Nanobody variants against a polymerase nucleotidyl transferase domain-containing protein

The target is the polymerase nucleotidyl transferase domain-containing protein from Candidatus Marsarchaeota.

Target sequence: MEPLRTLKTLKAWRSLVDTIKTELKEHFEEMYVYGSVLTGRLTGSSDIDVILVCTNCNVTQAKIMAYQIIEKKIGYENSLLFDITVIKYENKHKPPYLWLLKGAQRIF

Starting nanobody, numbered sequentially rather than by an antibody scheme: QVQLQESGGGLVQPGGSLRLSCAASGFTFKKSADSWVRQAPGEGREWVSTILPPIDEDYYADSVKGRFTIARDNVKNTLYLLMDSLKSDDTAVYYCARHDIDDPDKEYWGQGTQVTVSS

Co-folded model of the target and the binder:
């Protein structure tokens, strides 16, 4: 089995995010990218780490829906590069998201 | 059940160095954000530093940037704070905290270790 992801695809993470963000914006209020893709210190085990913010949702069901959208838009193998966390809006101002989002890049 | 215990505090002169440790026991989270937070006498809690998965990216409050280093050893399940160039303003009880990035209701705190910087 080849690795589930490659460094080349991870370096192009912004293109993948640009492809998925329009449909994600229909269901989530905010999207952030954090972690190793921002620093460029990538390995074969790295992910595209994403926080999605919703106001009135079931976070587990919203996470499943987010992965379904991503898989539909960029295919199964590329979807495996994403590590999705869904939080409610009120959690933005609480640890750890209060601290984590200071270093994150806001996509929408 | 996660339990956190800090150690390594003590009395040090200005300009000195200390290394704090936070031993974690119980299970570990897949994505754990680990932090140091301090509280001086009569003050509120002040965030010091956070280390984030997966690459252990580190973040610092402006008041400690360049002087403190956060690190963790995932094999020993231990968080560290390396403190150099200590000042009297660094005197506080230092707490470690562990958060599950995937579940905001899962947060754990240690009981604290005293750091005193005095001439």
């Amino acid at each position: 089995m080849e690795p589930l992801r490659t460094l080349k695809t991870l370096k192009a993470w912004r293109s993948l995010v640009d492809t998925i963000k329009t449909e994600l914006k229909e269901h989530f209020e905010e999207m952030y990218v954090y972690g190793s893709v921002l620093t460029g210190r990538l390995t074969g085990s790295s992910d595209i780490d994403v926080i999605l913010v919703c106001t009135n949702c079931n976070v587990t069901q919203a996470k499943i829906m987010a992965y379904q959208i991503i898989e539909k838009k960029i295919g199964y193998e590329n979807s495996l590069l994403f590590d999705i966390t869904v939080i409610k809006y009120e959690n933005k101002h609480k640890p750890p998201y209060l601290w984590l989002l200071k270093g994150a890049q806001r996509i929408f | 059940q996660v339990q956190l215990q800090e150690s390594g505090g003590g009395l040090v002169q200005p300009g000195g160095s200390l290394r704090l440790s936070c031993a974690a026991s119980g299970f570990t989270f897949k994505k754990s954000a680990d932090s140091w937070v301090r509280q001086a006498p009569g003050e509120g809690r002040e965030w010091v530093s956070t280390i984030l998965p997966p690459i252990d990216e580190d973040y610092y409050a402006d008041s400690v940037k360049g002087r403190f280093t956060i690190a963790r050893d995932n094999v020993k399940n231990t968080l560290y704070l390396l403190m150099d160039s200590l000042k009297s303003d660094d005197t506080a009880v230092y707490y470690c905290a562990r958060h599950d990035i995937d579940d905001p209701d899962k947060e754990y705190w240690g009981q604290g270790t005293q750091v005193t910087v005095s001439s």

Every structure and binding effect described here is computed, not measured.

The binder's Asp102, in CDR3, hydrogen-bonds to target Thr85 but lies near the like charge of target Asp83. Is D102N expected to keep, gain or lose binding? It is likely to keep it, so the starting design remains the current lead. Asn102 retains the hydrogen bond without the charge, while binder Lys31 rearranges its contacts. The repulsion seems to cost little.

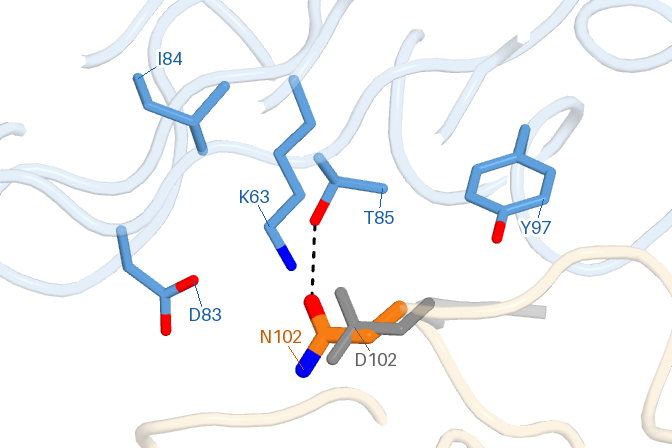
D102N, with the old side chain gray, the new one orange and target residues, including Asp83 and Thr85, blue. Throughout, dashed lines are the polar contacts of just the one model drawn; some don't hold up in repeat predictions, and the text doesn't count them.

The binder's Leu52, in CDR2, rests against target Leu100. Is L52I deleterious to binding? No, it is predicted to be advantageous, and the variant becomes the current lead. Ile52 reaches target Trp99 as well as Leu100, and binder Ile55 moves from target Ser36 to Tyr34 and Leu100. Branching nearer the backbone may fit this hydrophobic patch better.

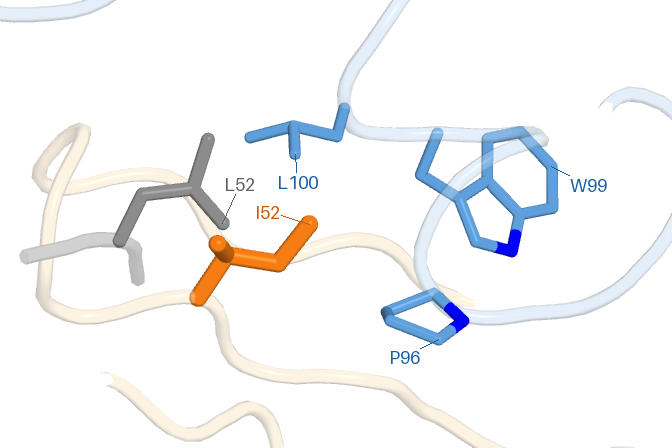
L52I beside target Pro96, Trp99 and Leu100.

In CDR2, Ile55 contacts target Tyr34 and Leu100, and Tyr59 lies against target Trp99. With I55A and Y59I together, does the nanobody bind more tightly or more loosely? More tightly, by prediction, and both mutations are carried forward. The pose shifts: Ala55 has no lasting contact, Ile59 meets target Leu100 and Gly103, and binder Ser35 and Val37 settle against target Trp99. Smaller side chains may allow better seating, though this trial cannot divide the credit.

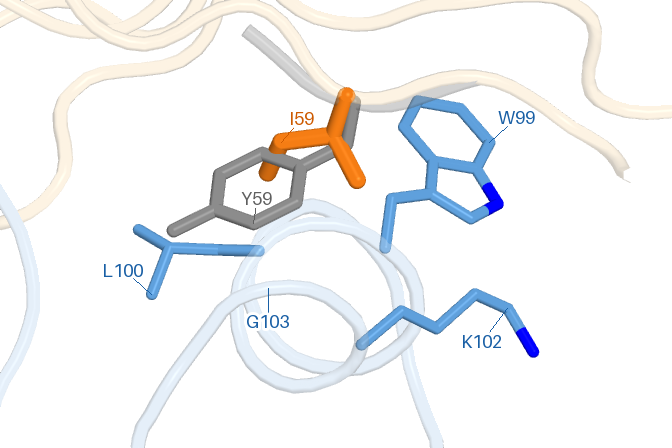
Y59I near target Trp99, Leu100 and Gly103, with the old binder overlaid on the new pose.

The binder's Lys30, in CDR1, only grazes target Asp83. After K30R, how well does the nanobody bind? About as well as before, by prediction, so the mutation is not kept. Arg30 forms a salt bridge with target Asp83, which may add little because binder Lys31 already engages that residue.

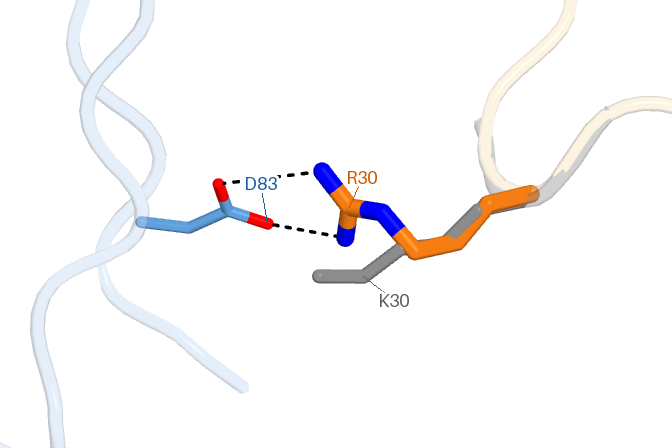
K30R beside target Asp83.

The binder's His99, in CDR3, nestles against target Pro95, Pro96 and Trp99. Is H99Q expected to keep, gain or lose binding? It is expected to lose a great deal, and His99 stays. Gln99 holds only target Pro96, the pose shifts, and binder Ser35 and Val37 leave target Trp99. A flexible amide probably cannot replace the flat ring against these cyclic side chains.

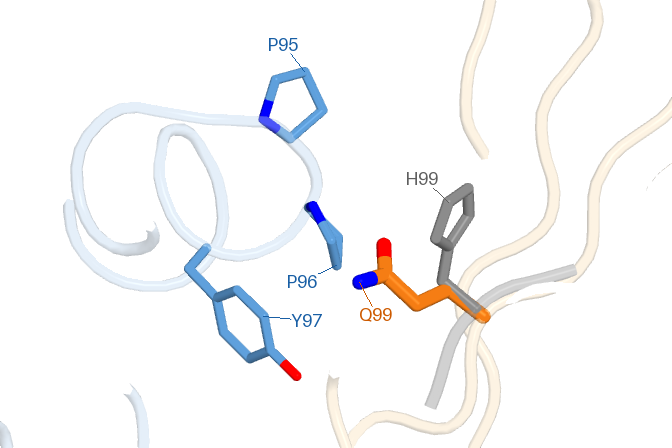
H99Q near target Pro95, Pro96 and Tyr97, with the old binder overlaid on the new pose.

The binder's Pro53, in CDR2, makes no persistent contact with the target. Is P53T deleterious to binding? No, it is computed to be advantageous, and it joins the current lead. Thr53 makes no persistent contact either, but binder Ala55 now rests on target Gly35 and forms a backbone-to-backbone hydrogen bond with target Ser36. Removing proline's constraint plausibly lets the loop settle closer.

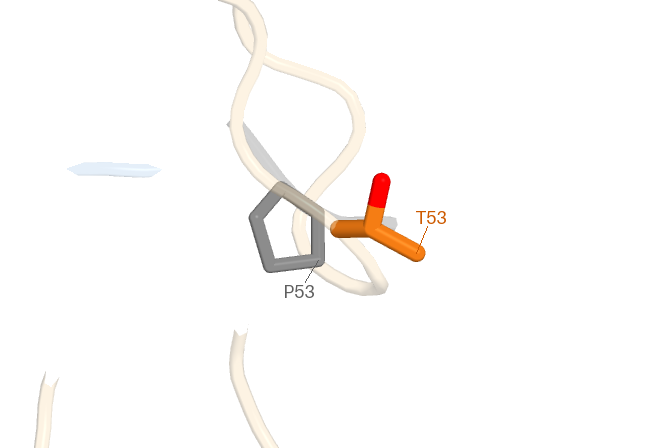
P53T, with no target residue near enough to be drawn.

The binder's Ala55 now sits against target Gly35 and bonds to the backbone of target Ser36. Does the A55I variant bind more tightly or more loosely than the current lead? More loosely, according to the prediction, so alanine is retained. Ile55 contacts target Tyr34 and Asp49 instead, and binder Glu57 and Ile101 lose their packing with target Thr39 and Tyr34, respectively. The extra bulk seems to prevent the close backbone approach.

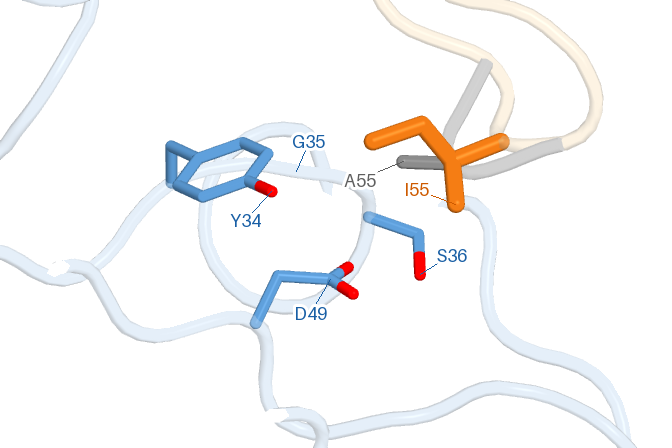
A55I among target Tyr34, Gly35, Ser36 and Asp49.

The binder's Pro104, in CDR3, leans on target Tyr97. After P104L, how well does the nanobody bind? Predicted binding is about the same, and the current lead stands. Leu104 touches target Asn91 as well as Tyr97, while the backbone bond between binder Ala55 and target Ser36 disappears. Added hydrophobic surface here appears to bring no net benefit.

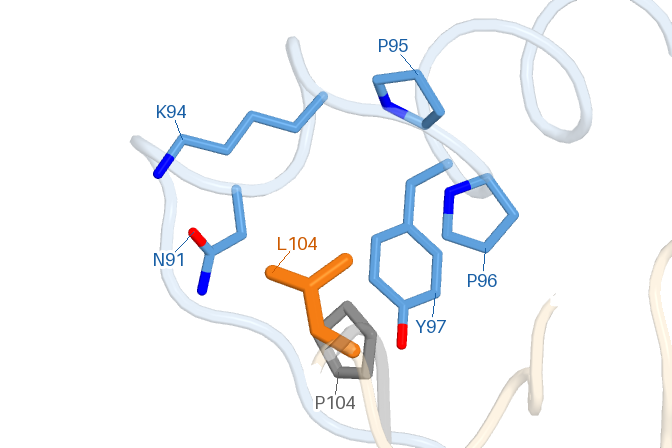
P104L near target Asn91 and Tyr97.

The binder's Ile101, in CDR3, fits against target Tyr34 and Leu100 and makes a backbone hydrogen bond to target Tyr97. Is I101N expected to keep, gain or lose binding? A large loss is expected, and the mutation is dropped. Asn101 preserves only the backbone bond, the pose shifts, and binder Lys31 and Ile52 lose contacts with target Tyr34. A polar amide is probably ill suited to this hydrophobic site.

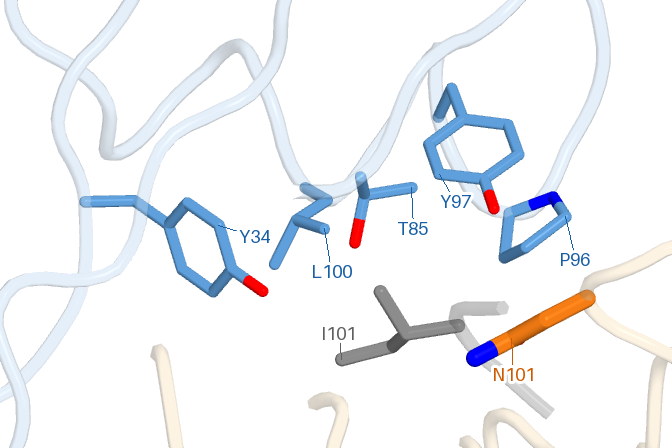
I101N among target Tyr34, Tyr97 and Leu100.

In CDR2, Ala55 adjoins target Gly35 and Ser36, while Ile59 covers target Leu100, Lys102 and Gly103. Is combining A55I and I59Y deleterious to binding? Yes, it is predicted to be, and neither mutation is kept. Ile55 merely brushes target Tyr34, Gly35 and Asp49, Tyr59 keeps only target Leu100, and binder Asp56 loses its bonds to target Arg41. Since A55I is unfavorable alone, the share due to tyrosine is uncertain.

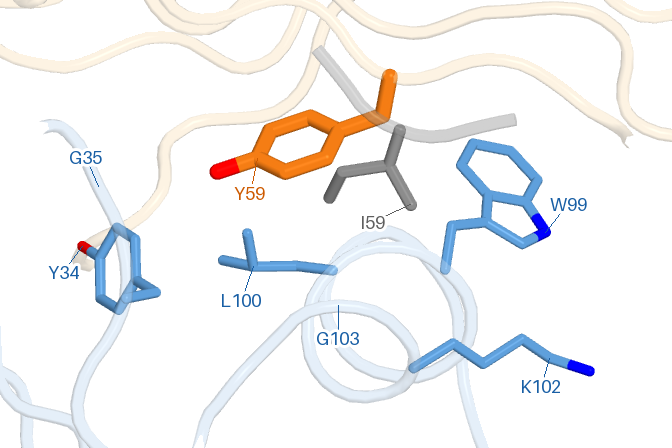
I59Y near target Leu100, Lys102 and Gly103.

The binder's Lys31, in CDR1, forms salt bridges with target Asp49 and Asp83 and a hydrogen bond with target Tyr34. Does K31Y make binding tighter or looser? Far looser, by prediction, so lysine stays. Tyr31 hydrogen-bonds to target Asp47 and Asp83 and still lies against the latter, but the salt bridges are gone. This acidic patch appears to need a positive charge more than neutral hydrogen bonds.

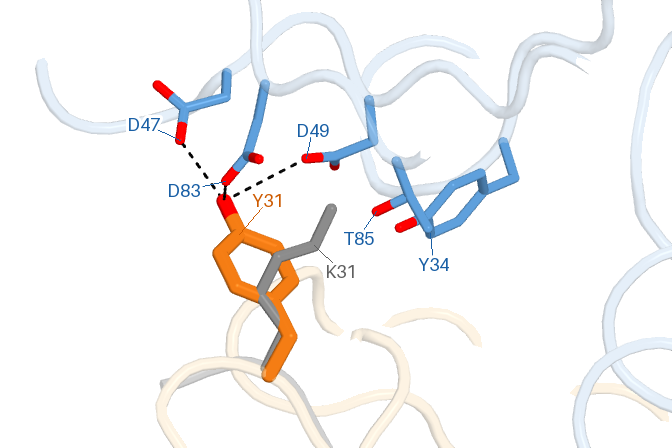
K31Y among target Tyr34, Asp47, Asp49 and Asp83.

In CDR2, Asp56 holds target Arg41 through packing, a salt bridge and a backbone hydrogen bond. Its neighbor Glu57 touches target Gly35 and Thr39 and hydrogen-bonds to the Gly35 backbone. After D56G and E57K, how well does the nanobody bind? Less well, by prediction, and both are set aside. Gly56 scarcely reaches target Arg41, while Lys57 keeps the packing but loses the hydrogen bond. Removing acidic groups near an arginine is a likely cause, though either mutation could be responsible.

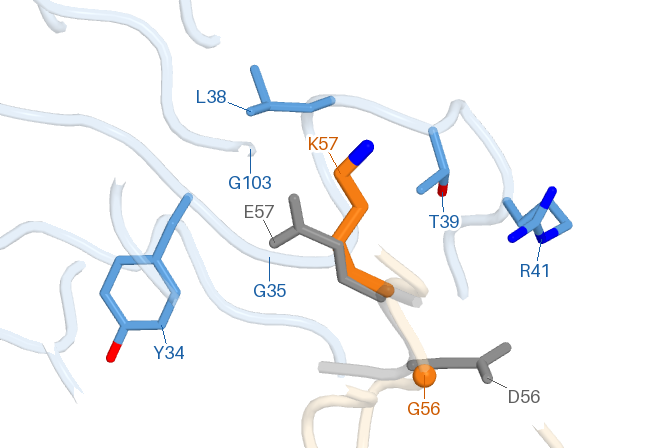
D56G and E57K near target Gly35, Thr39 and Arg41.

The binder's Ile101 contacts target Tyr34 and Leu100, with a backbone bond to target Tyr97. Is I101Y expected to keep, gain or lose binding? It is expected to lose heavily, so isoleucine remains. Tyr101 keeps the backbone bond, hydrogen-bonds to target Tyr34 and Thr85, and presses on target Thr85, Tyr97 and Leu100. However, binder Lys31 and Ile52 lose contacts with target Tyr34, suggesting that the large ring fits at the expense of its neighbors.

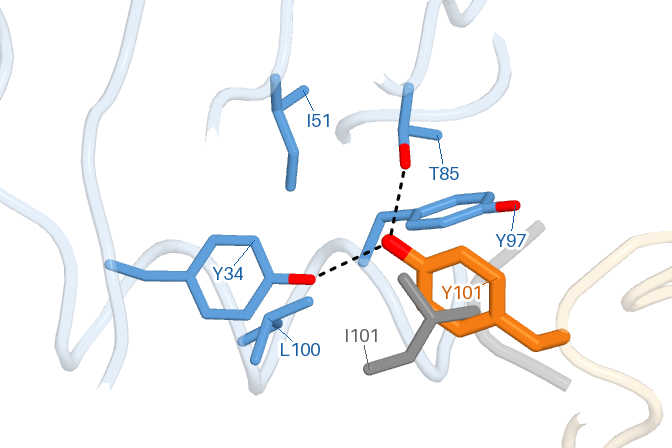
I101Y among target Tyr34, Thr85, Tyr97 and Leu100.

The binder's Asp56 lies against target Arg41, joined to it by a salt bridge and a backbone hydrogen bond. Is D56E deleterious to binding? No, it is predicted to be neutral, and the current lead is unchanged. Glu56 retains only the backbone bond. This salt bridge thus seems dispensable, perhaps because binder Asp58 also pairs with target Arg41.

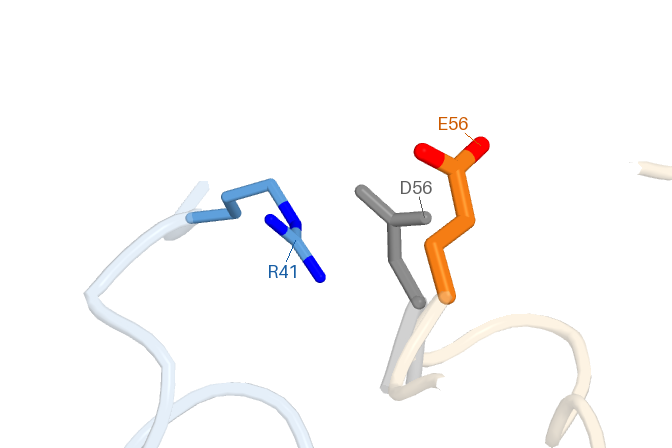
D56E beside target Arg41.

The ring of the binder's Pro104 touches target Tyr97. Does the P104A variant bind more tightly or more loosely? Neither, as its computed binding is about equal, and proline is kept. Ala104 still reaches target Tyr97, although binder Ala55 loses its backbone bond to target Ser36. With proline, leucine and alanine faring alike, size seems to matter little here.

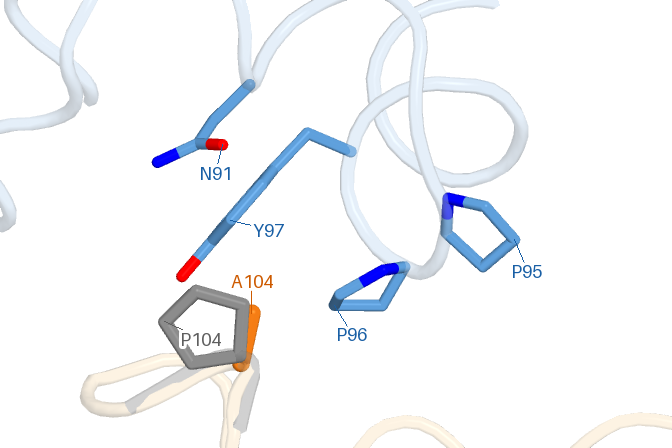
P104A near target Asn91 and Tyr97.

The side chain of the binder's Ile101 spans target Tyr34 and Leu100. After I101V, how well does the nanobody bind? It is expected to bind about as well as before, so the current lead holds. Val101 gives up target Tyr34 but keeps target Leu100 and the backbone bond to Tyr97. Unlike asparagine or tyrosine, valine is both compact and nonpolar, which is probably what this site requires.

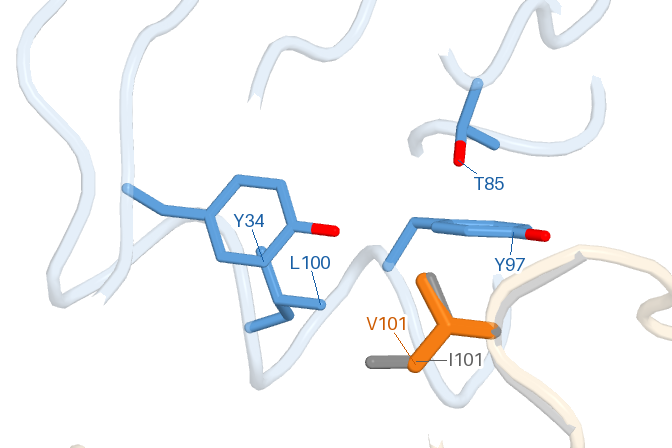
I101V among target Tyr34, Tyr97 and Leu100.

The binder's Lys31 bonds to target Tyr34, Asp49 and Asp83, and its Ile59 lies along target Leu100, Lys102 and Gly103. Is a variant with K31N and I59W expected to keep, gain or lose binding? A large loss is predicted, and neither mutation is adopted. Asn31 makes only a hydrogen bond to target Asp83. Trp59 keeps isoleucine's partners and also touches target Trp99, bonding to its backbone, but binder Ile52 leaves target Leu100 and binder Asp58 loses its salt bridge to target Arg41. The missing positive charge is a plausible cause, as with K31Y, though tryptophan's bulk may contribute.

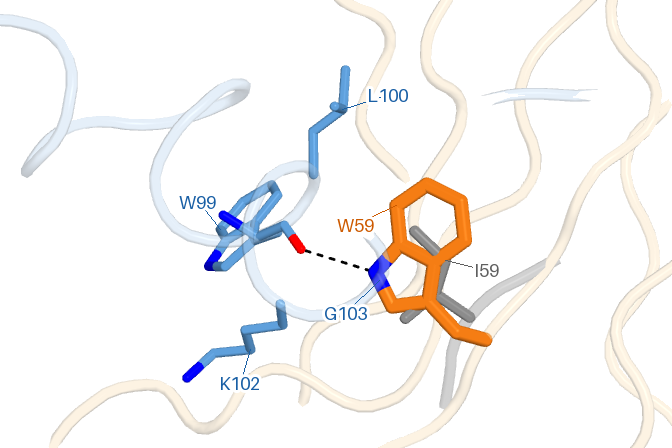
I59W near target Trp99, Leu100, Lys102 and Gly103.

The best design overall carries L52I, P53T, I55A and Y59I. It is predicted to bind far better than the starting nanobody, and its interface is modelled with confidence.

Final sequence: QVQLQESGGGLVQPGGSLRLSCAASGFTFKKSADSWVRQAPGEGREWVSTIITPADEDIYADSVKGRFTIARDNVKNTLYLLMDSLKSDDTAVYYCARHDIDDPDKEYWGQGTQVTVSS

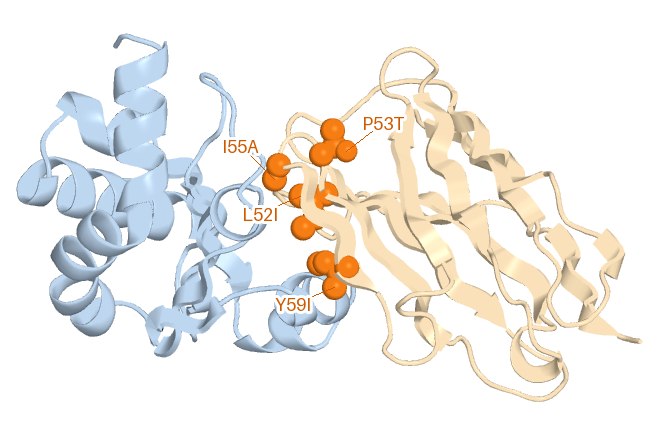
The final complex, with the target pale blue, the binder pale orange and side chains that differ from the start as orange spheres.

The predictions favor a binder that covers the target's hydrophobic surface around Pro96, Trp99, Leu100 and Tyr34 while placing a positive charge by target Asp49 and Asp83. On the binder, that means lysine at 31, histidine at 99 and a compact nonpolar residue, isoleucine or valine, at 101. Binder Ser35, Val37, Trp47 and Trp109 also surround target Trp99, though no trial varies them.

In CDR2, the predictions favor isoleucine at 52, threonine over proline at 53, and a small alanine at 55 accompanied by isoleucine at 59, with acidic residues retained near target Arg41. Binder positions 30, 102 and 104 tolerate the mutations tried without gaining from them. The changes to avoid are removing the charge at 31, trading the ring at 99 for an amide, adding bulk at 55, and placing a polar or large aromatic side chain at 101, even when it makes new contacts of its own.